# Designing a minibinder against a DUF4186 family protein

The target, a DUF4186 family protein from Acetobacteraceae: MKSASQGELFASTLELPEIDPDLWQKLARSAFRQQFHLNASDRAYLTKKGLGAVLEHGADFIAKRLAPAHPEKDGRQTPWKGHPVFVAQHATGTCCRSCLEKWHHFTKGFPLTVQQQNYVLAVIGAWLEREETLPVPTEENTPIRVYKRKSRPKL

The starting binder, 63 residues long: MESREERLERILDELERELHSGGPPNDVVMIFAIRRYAKEAGDPELARELAEAYAERLRRRRQ

Predicted structure:
């Protein structure tokens, strides 16, 4: 019986992990993080699939690409585009282990616990909900910094 | 006529079916799905009721 993840949620309190409200203020002060927005294709996909299905994809992305103690391609674990979750990860500093350490204080070198993975997913979900309140874009509007990351982002 | 509890269980079945990816849904994902459903229904109290019913569903599954 391996129920550690379910047993740790306590059946009487099915609630989202608390997100420090200061996170949103800190992200708003970062020019790099402020540039990420869902384009028209991402917004259409989110509307078509629904937030829940998109986040189920996100849970899998987190478990496979981010959670290992030593992910391959350190600093490049998350694609820049192709899924709304990827954009959310870059916008919230949940895109790589160095970013997780800086923005969310998850120490590098250890696998993410289920609780830490759930926190990352909750941050992504909250960001997507906030983004949905914006007008739907009519053209591509987000520069992608796939191959200049090492010279741009401050960690 | 469908009882309130039967309605909650039916909604949870629909949400789990829509989210199914080969196993039980992630609990955080289920919370977001519940909250979105209640918001679209215009019934914020429904979110709480669904979350409580889902928590009881999870307790039952531990057996």
């Amino acid at each position: 019986m391996k129920s550690a993840s379910q047993g740790e949620l306590f059946a009487s309190t099915l609630e989202l992990p608390e997100i420090d409200p200061d996170l949103w203020q800190k992200l708003a002060r970062s020019a790099f993080r402020q540039q990420f927005h869902l384009n028209a294709s991402d917004r259409a996909y989110l509307t078509k699939k629904g937030l829940g299905a998109v986040l189920e994809h996100g849970a899998d992305f987190i478990a496979k690409r981010l959670a290992p103690a030593h992910p391959e391609k350190d600093g490049r674990q998350t694609p820049w585009k192709g899924h709304p979750v990827f954009v959310a990860q870059h916008a919230t500093g949940t895109c790589c282990r160095s970013c997780l350490e800086k923005w969310h204080h998850f120490t590098k070198g250890f696998p993410l616990t289920v609780q830490q993975q759930n926190y990352v997913l909750a941050v992504i979900g909250a960001w997507l909900e906030r983004e949905e309140t914006l007008p739907v874009p009519t053209e591509e509007n987000t520069p992608i910094r796939v191959y200049k990351r090492k010279s741009r982002p401050k960690l | 006529m469908e009882s309130r509890e039967e309605r909650l269980e039916r909604i949870l079945d629909e949400l789990e079916r829509e989210l199914h990816s080969g196993g039980p849904p992630n609990d955080v994902v289920m919370i977001f799905a519940i909250r979105r459903y209640a918001k679209e229904a215009g019934d914020p109290e429904l979110a709480r009721e669904l979350a409580e019913a889902y928590a009881e569903r999870l307790r039952r599954r531990r057996q």

The site combines target helices, which carry Leu51, Gly52, Leu55, Glu56 and the stretch from Asn118 to Glu132, with a loop that includes Leu14 and Leu16. The binder lays its second helix across this surface, presenting Val28, Val29, Ile31, Phe32, Arg35 and Arg36. The loop before that helix reaches target Glu56 and Asn118, while the third helix meets target Leu14.

All structures and outcomes here are computed, and none has been checked by experiment. Each mutant is made from, and compared with, the template, meaning the best design so far.

## The binder's loop and the start of helix 2

Within the binder, the Asn26 to Met substitution does not appreciably alter predicted affinity for the target. From the loop, Asn26 hydrogen-bonds to target Asn118, makes a backbone hydrogen bond with Glu56 and rests against Ala59. Methionine gives up both bonds but adds packing against target Leu121, which may compensate. The template stays as it is.

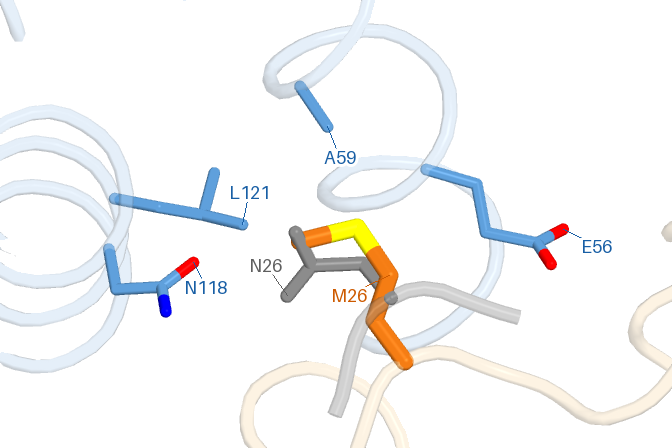
Asn26 to Met, with the old side chain in gray, the new one in orange, and target Glu56, Ala59, Asn118 and Leu121 in blue. Throughout, dashed lines are the polar contacts of just the one model drawn; the text counts only contacts that most of the models share.

As a result of Val29 to Arg and Ala51 to Met, predicted affinity falls sharply. In the template, Val29 sits against target Gly52, Leu55 and Glu56, and Ala51, on helix 3, grazes target Leu14. The mutant cannot be placed reliably on the target. A long, charged arginine plausibly fits poorly in the valine's space, but either substitution could be responsible.

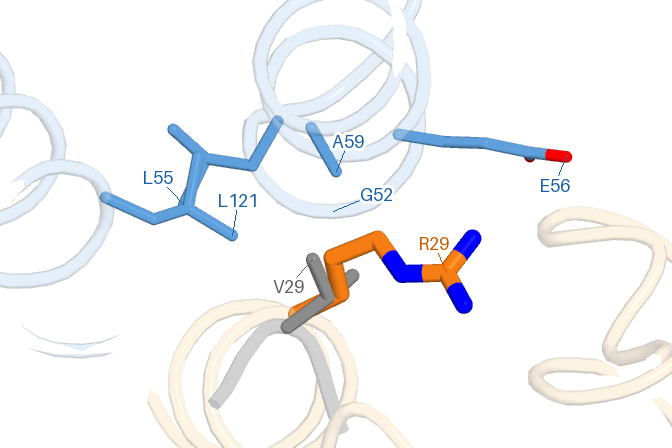
Val29 to Arg, shown with target Gly52, Leu55, Glu56, Ala59 and Leu121.

The Asn26 to His mutant is on a par with the template in predicted affinity. Histidine keeps the backbone bond with target Glu56 and the contact with Ala59, and trades the Asn118 bond for packing on Leu121. The exchange appears even, and Asn26 stays.

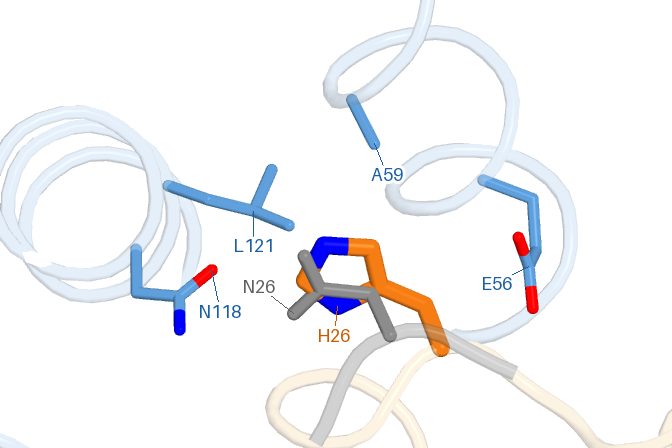
Asn26 to His among target Glu56, Ala59, Asn118 and Leu121.

## Helices 2 and 3 along the target's N-terminal stretch

The Arg62 to Lys substitution leaves predicted affinity about the same. Near the end of helix 3, Arg62 only brushes target Gly7 and Phe10, and lysine makes no lasting contact. A salt bridge appears between binder Arg35 and target Glu129, without evident benefit.

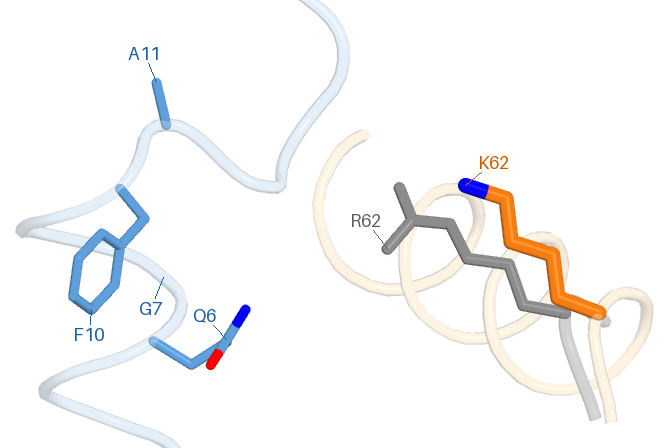
Arg62 to Lys, shown with target Gln6, Gly7, Phe10 and Ala11.

As a result of Val28 to Leu, modelled affinity decreases greatly. Valine nestles against target Asn118, Leu121 and Ala122. Leucine keeps these neighbours and also reaches Leu16, but other binder residues lose ground: Asn26 its bond to target Asn118, Ile31 its contact with Glu15, and Phe32 its contact with Ala126. The likely reading is that one extra carbon in a tight space props the helix away from the target.

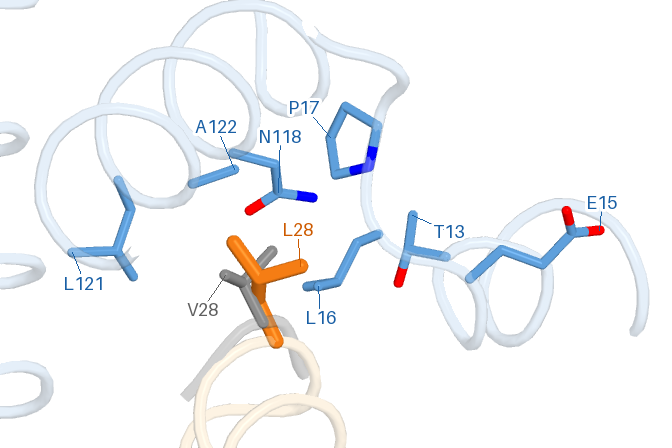
Val28 to Leu amid target Leu16, Pro17, Asn118, Leu121 and Ala122.

For Arg59 to Glu, the prediction is essentially unchanged affinity. This helix 3 arginine has no stable partner on the target, and glutamate merely skims target Ala11, which probably explains why reversing the charge matters so little.

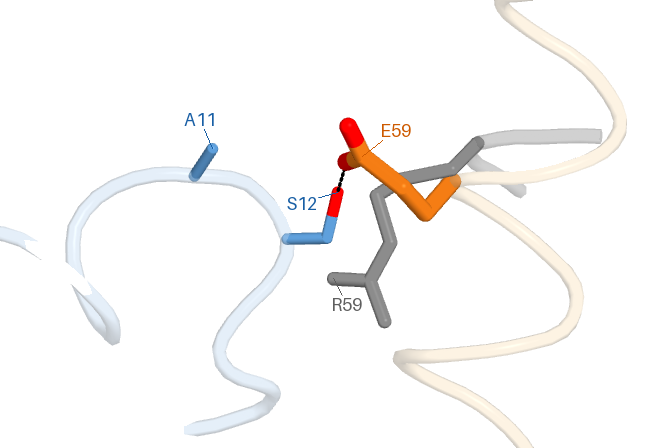
Arg59 to Glu near target Ala11 and Ser12.

Changing Arg62 to Tyr does not noticeably alter the binder's expected affinity. The ring extends the arginine's faint contacts with target Gly7 and Phe10 to Gln6 and Glu8, but settles firmly against none of them.

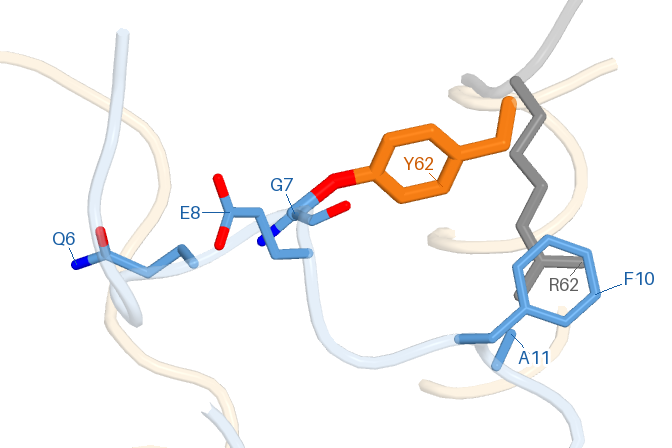
Arg62 to Tyr beside target Gln6, Gly7, Glu8, Phe10 and Ala11.

With Arg35 to Phe and Arg36 to His together, predicted affinity decreases. In the template, Arg35 lies against target Leu16, while Arg36 touches target Leu51 and forms a salt bridge with Glu132. In the mutant the binder shifts: Phe35 turns to target Gln6 and Leu9, His36 hardly reaches Gly50, and binder Ile31 and Phe32 leave target Leu16 for Phe10. The new packing apparently fails to repay what is lost, though the two substitutions cannot be separated here.

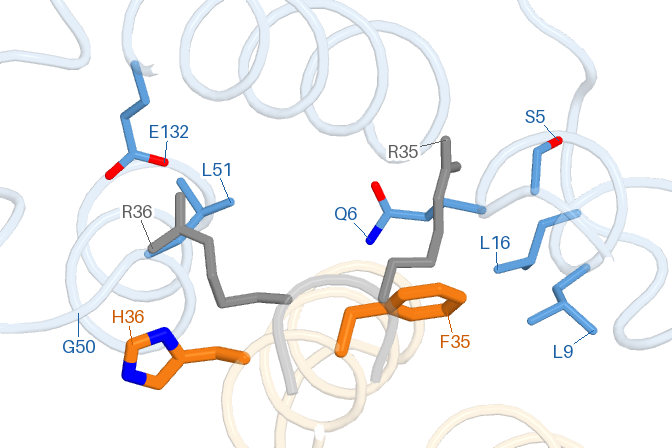
Arg35 to Phe and Arg36 to His, with target Gln6, Leu9, Leu16, Gly50, Leu51 and Glu132.

The Val28 to Trp mutant shows a large loss of predicted affinity. No dependable complex emerges, so there are no new contacts to read. Taken with leucine, the result suggests that the space against target Asn118, Leu121 and Ala122 has little room for anything larger than valine.

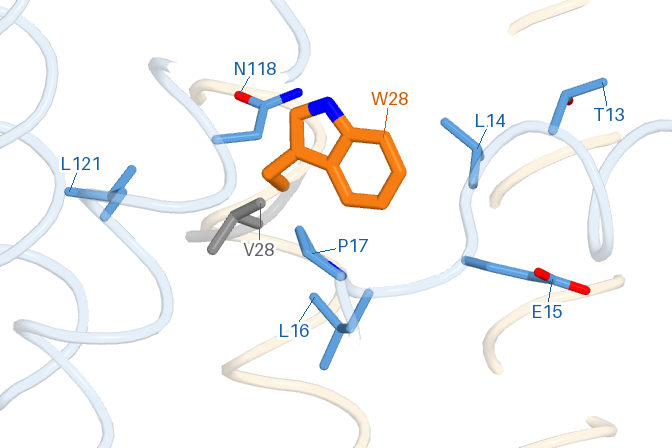
Val28 to Trp, shown with target Leu14, Leu16, Pro17, Asn118 and Leu121.

## The flanks at target Asn118 and Leu14

In the binder's loop, Pro25 to Asn makes little difference to computed affinity. Proline lightly touches target Glu56, whereas asparagine lies against Asn118. Meanwhile binder Asn26 loses its hydrogen bond to that same residue, so one contact may simply replace another.

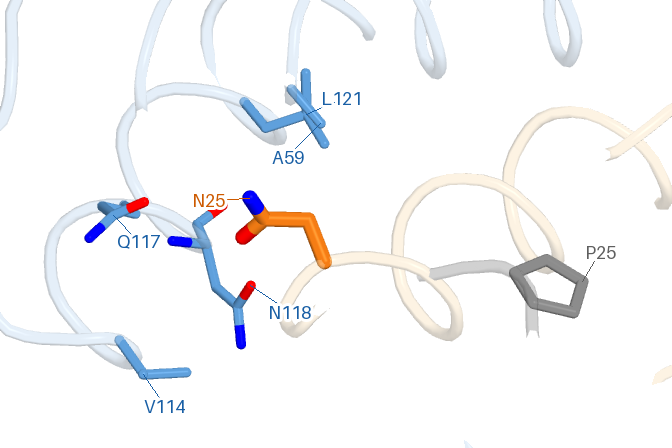
Pro25 to Asn, with the old binder laid onto the new pose, near target Val114, Gln117, Asn118 and Leu121.

After Asn26 to Gln and Ala51 to Tyr, predicted affinity holds. Glutamine loses the asparagine's hydrogen bonds and only grazes target Ala59, Asn118 and Leu121. Tyrosine packs against target Leu14, and binder Ser21 gains a hydrogen bond to Glu56. Gains and losses may cancel, or all may be small. The starting design is still the template.

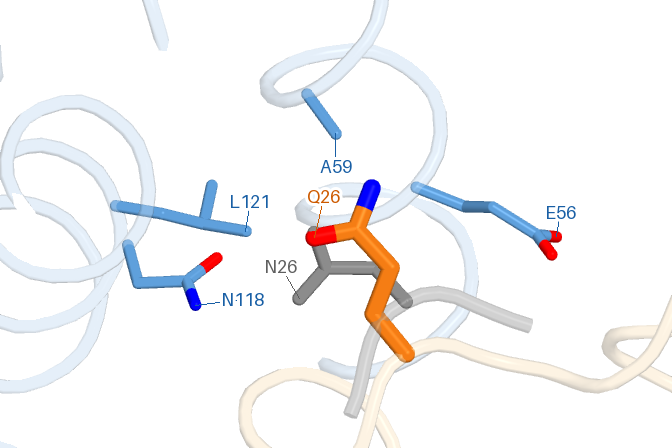
Asn26 to Gln, shown with target Glu56, Ala59, Asn118 and Leu121.

The Ala51 to Ile mutant brings a gain in predicted affinity. Where alanine scarcely reaches target Leu14, the branched, hydrophobic isoleucine rests against it, a plausible source of the improvement. Elsewhere, binder Leu19 meets target Ala53, Arg35 pairs with Glu129, and Arg59 hydrogen-bonds to the backbone of Ser12. The first two of these also occur in mutants that gain nothing, so they are weaker explanations. Ile51 enters the template.

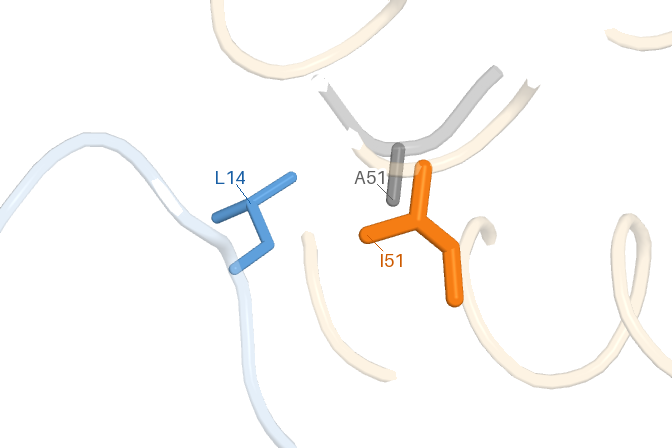
Ala51 to Ile next to target Leu14.

## Helix 2 against the target's helices

The Arg36 to His substitution leaves the binder's predicted affinity about level. The salt bridge to target Glu132 gives way to packing on target Leu51, and the bond from binder Arg59 to Ser12 disappears. Histidine is not adopted, but its tolerance here points to Phe35 as the likelier problem in the earlier pair, although that pair had a different template.

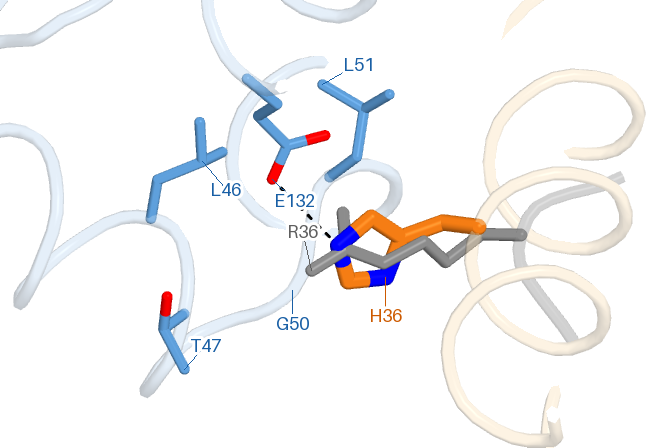
Arg36 to His among target Leu46, Thr47, Gly50, Leu51 and Glu132.

As a result of Arg36 to Phe and Lys39 to Arg, predicted affinity increases. Phe36 gives up the salt bridge and spreads its ring over target Gly50, Leu51 and Glu132. One helical turn along, where lysine had no persistent contact, Arg39 lies against target Glu129 and forms salt bridges with both Glu129 and Glu132. The bond from binder Arg59 to Ser12 is again lost. The pair seems to divide the work between covering nonpolar surface and matching charge, but neither is tested alone. Both join the template.

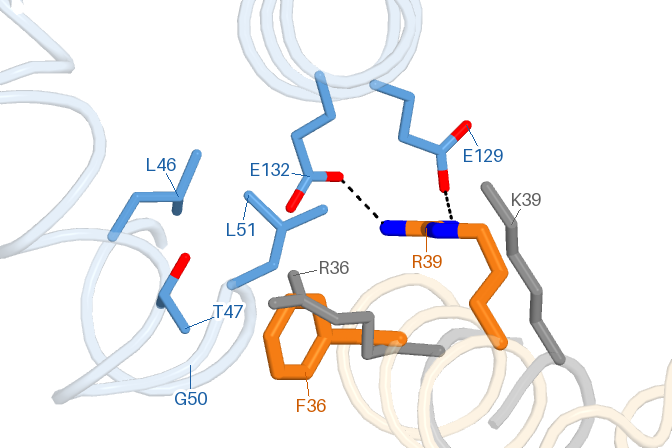
Arg36 to Phe and Lys39 to Arg, with target Gly50, Leu51, Glu129 and Glu132.

For Phe32 to Asp with Ala33 to Gln, the prediction is a severe loss of affinity, with no trustworthy bound arrangement. Phe32 normally occupies the middle of the site, among target Leu16, Leu51, Leu55, Ala122, Gly125, Ala126 and Glu129. Aspartate would remove the ring and put a negative charge in a largely hydrophobic pocket beside a glutamate. That is probably costly, although glutamine may also crowd target Gly52, which Ala33 just touches.

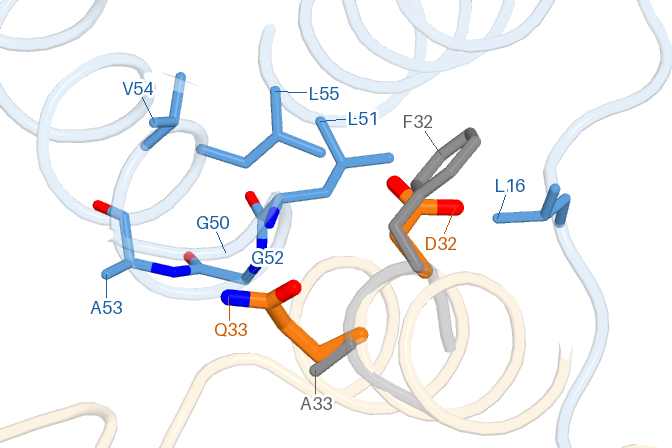
Phe32 to Asp and Ala33 to Gln, laid onto the earlier design's pose, with target Leu16, Leu51, Gly52 and Leu55.

Together, Val29 to Ile and Arg35 to Ala decrease the binder's modelled affinity. Isoleucine retains the valine's contacts with target Gly52, Leu55 and Glu56 and adds Leu121, while alanine cannot form the arginine's salt bridge to Glu129. Packing on the target's loop changes too: binder Asp27 loses Leu14, Ile31 loses Glu15, and Val28 exchanges Leu16 for Pro17. Neither substitution is kept.

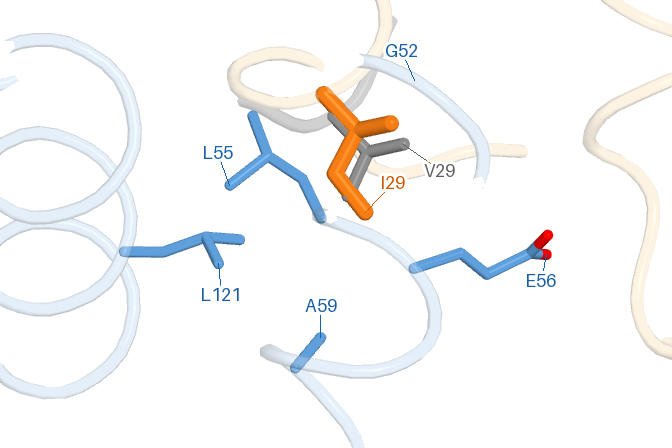
Val29 to Ile, shown with target Gly52, Leu55, Glu56, Ala59 and Leu121.

With Val29 to Ile and Glu40 to Arg, predicted affinity holds. Ile29 again adds target Leu121, and binder Val28 picks up Pro17. Position 40 goes from no regular contact to a glancing one with target Thr47 and Glu132, so it seems too peripheral for its charge to count.

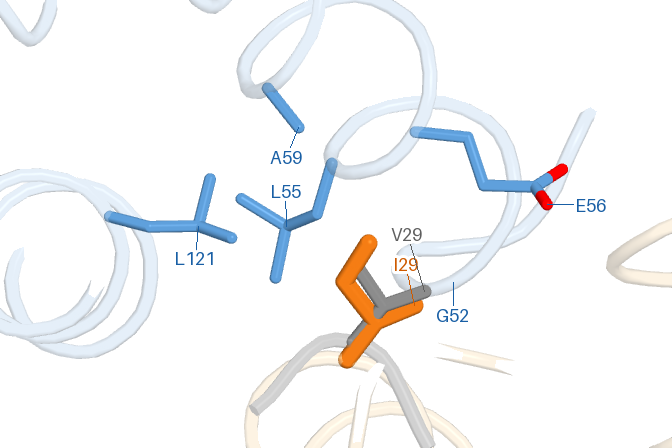
Val29 to Ile among target Gly52, Leu55, Glu56 and Leu121.

The mutant combining Ser3 to Thr with Val29 to Ile roughly matches the template in predicted affinity. Neither residue at position 3 engages the target, and the added contacts with target Leu121 and Pro17 recur, so the template keeps Val29. Because Ile29 is tolerated with two different partners, Arg35 to Ala becomes the likelier cause of the loss in its own pair.

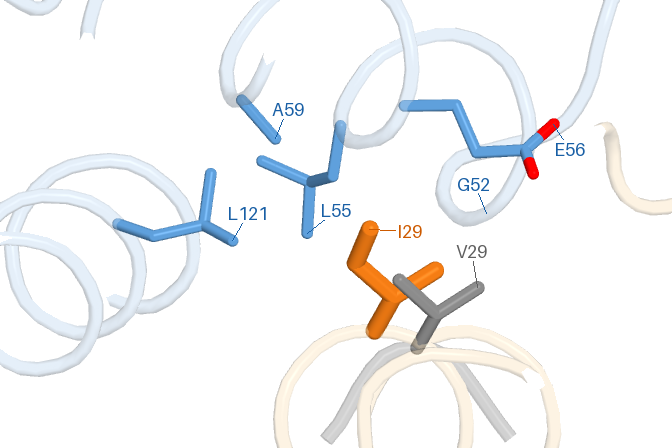
Val29 to Ile beside target Gly52, Leu55, Glu56, Ala59 and Leu121.

## The loop beside target Glu56

Within the binder, Ser21 to Gly has little effect on expected affinity. Serine makes a backbone hydrogen bond with target Glu56, whereas glycine keeps only a light touch. Like the bonds from binder Asn26, this one appears dispensable. The template keeps Ser21.

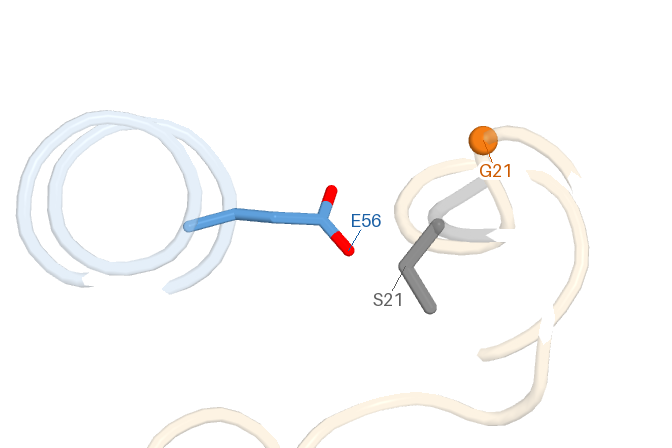
Ser21 to Gly near target Glu56.

## The interface as a whole

The best design carries Arg36 to Phe, Lys39 to Arg and Ala51 to Ile. Its complex is modelled with confidence, and its predicted binding is far better than that of the starting design.

Its sequence: MESREERLERILDELERELHSGGPPNDVVMIFAIRFYAREAGDPELARELIEAYAERLRRRRQ

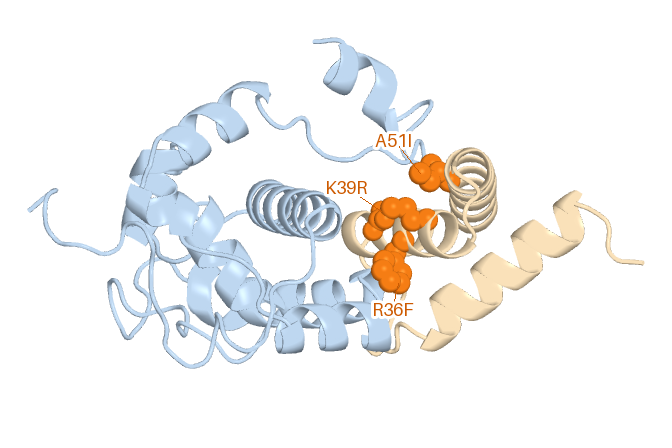
The whole complex, with the target in pale blue, the binder in pale orange, and the changed side chains Phe36, Arg39 and Ile51 as orange spheres.

The predictions favor a binder helix with a closely fitted hydrophobic face. At its centre, Phe32 fills the pocket lined by target Leu16, Leu51 and Leu55. Position 28 does best with compact valine, while position 29 accepts valine or isoleucine. Binder Ile31, Ile51 and Tyr54 gather around target Leu14, and isoleucine serves better than alanine at position 51.

Farther along helix 2, the favored arrangement is an aromatic ring at 36 over target Gly50 and Leu51, together with arginines at 35 and 39 facing the acidic patch of Glu129 and Glu132.

The models argue against extra bulk at binder position 28 and, less directly because the evidence comes from paired substitutions, against charge at 29 or 32 and removal of Arg35. The substitutions tried at loop positions 3, 21, 25 and 26 and at peripheral positions 40, 59 and 62 make little predicted difference, so these sites appear to leave a designer the most freedom.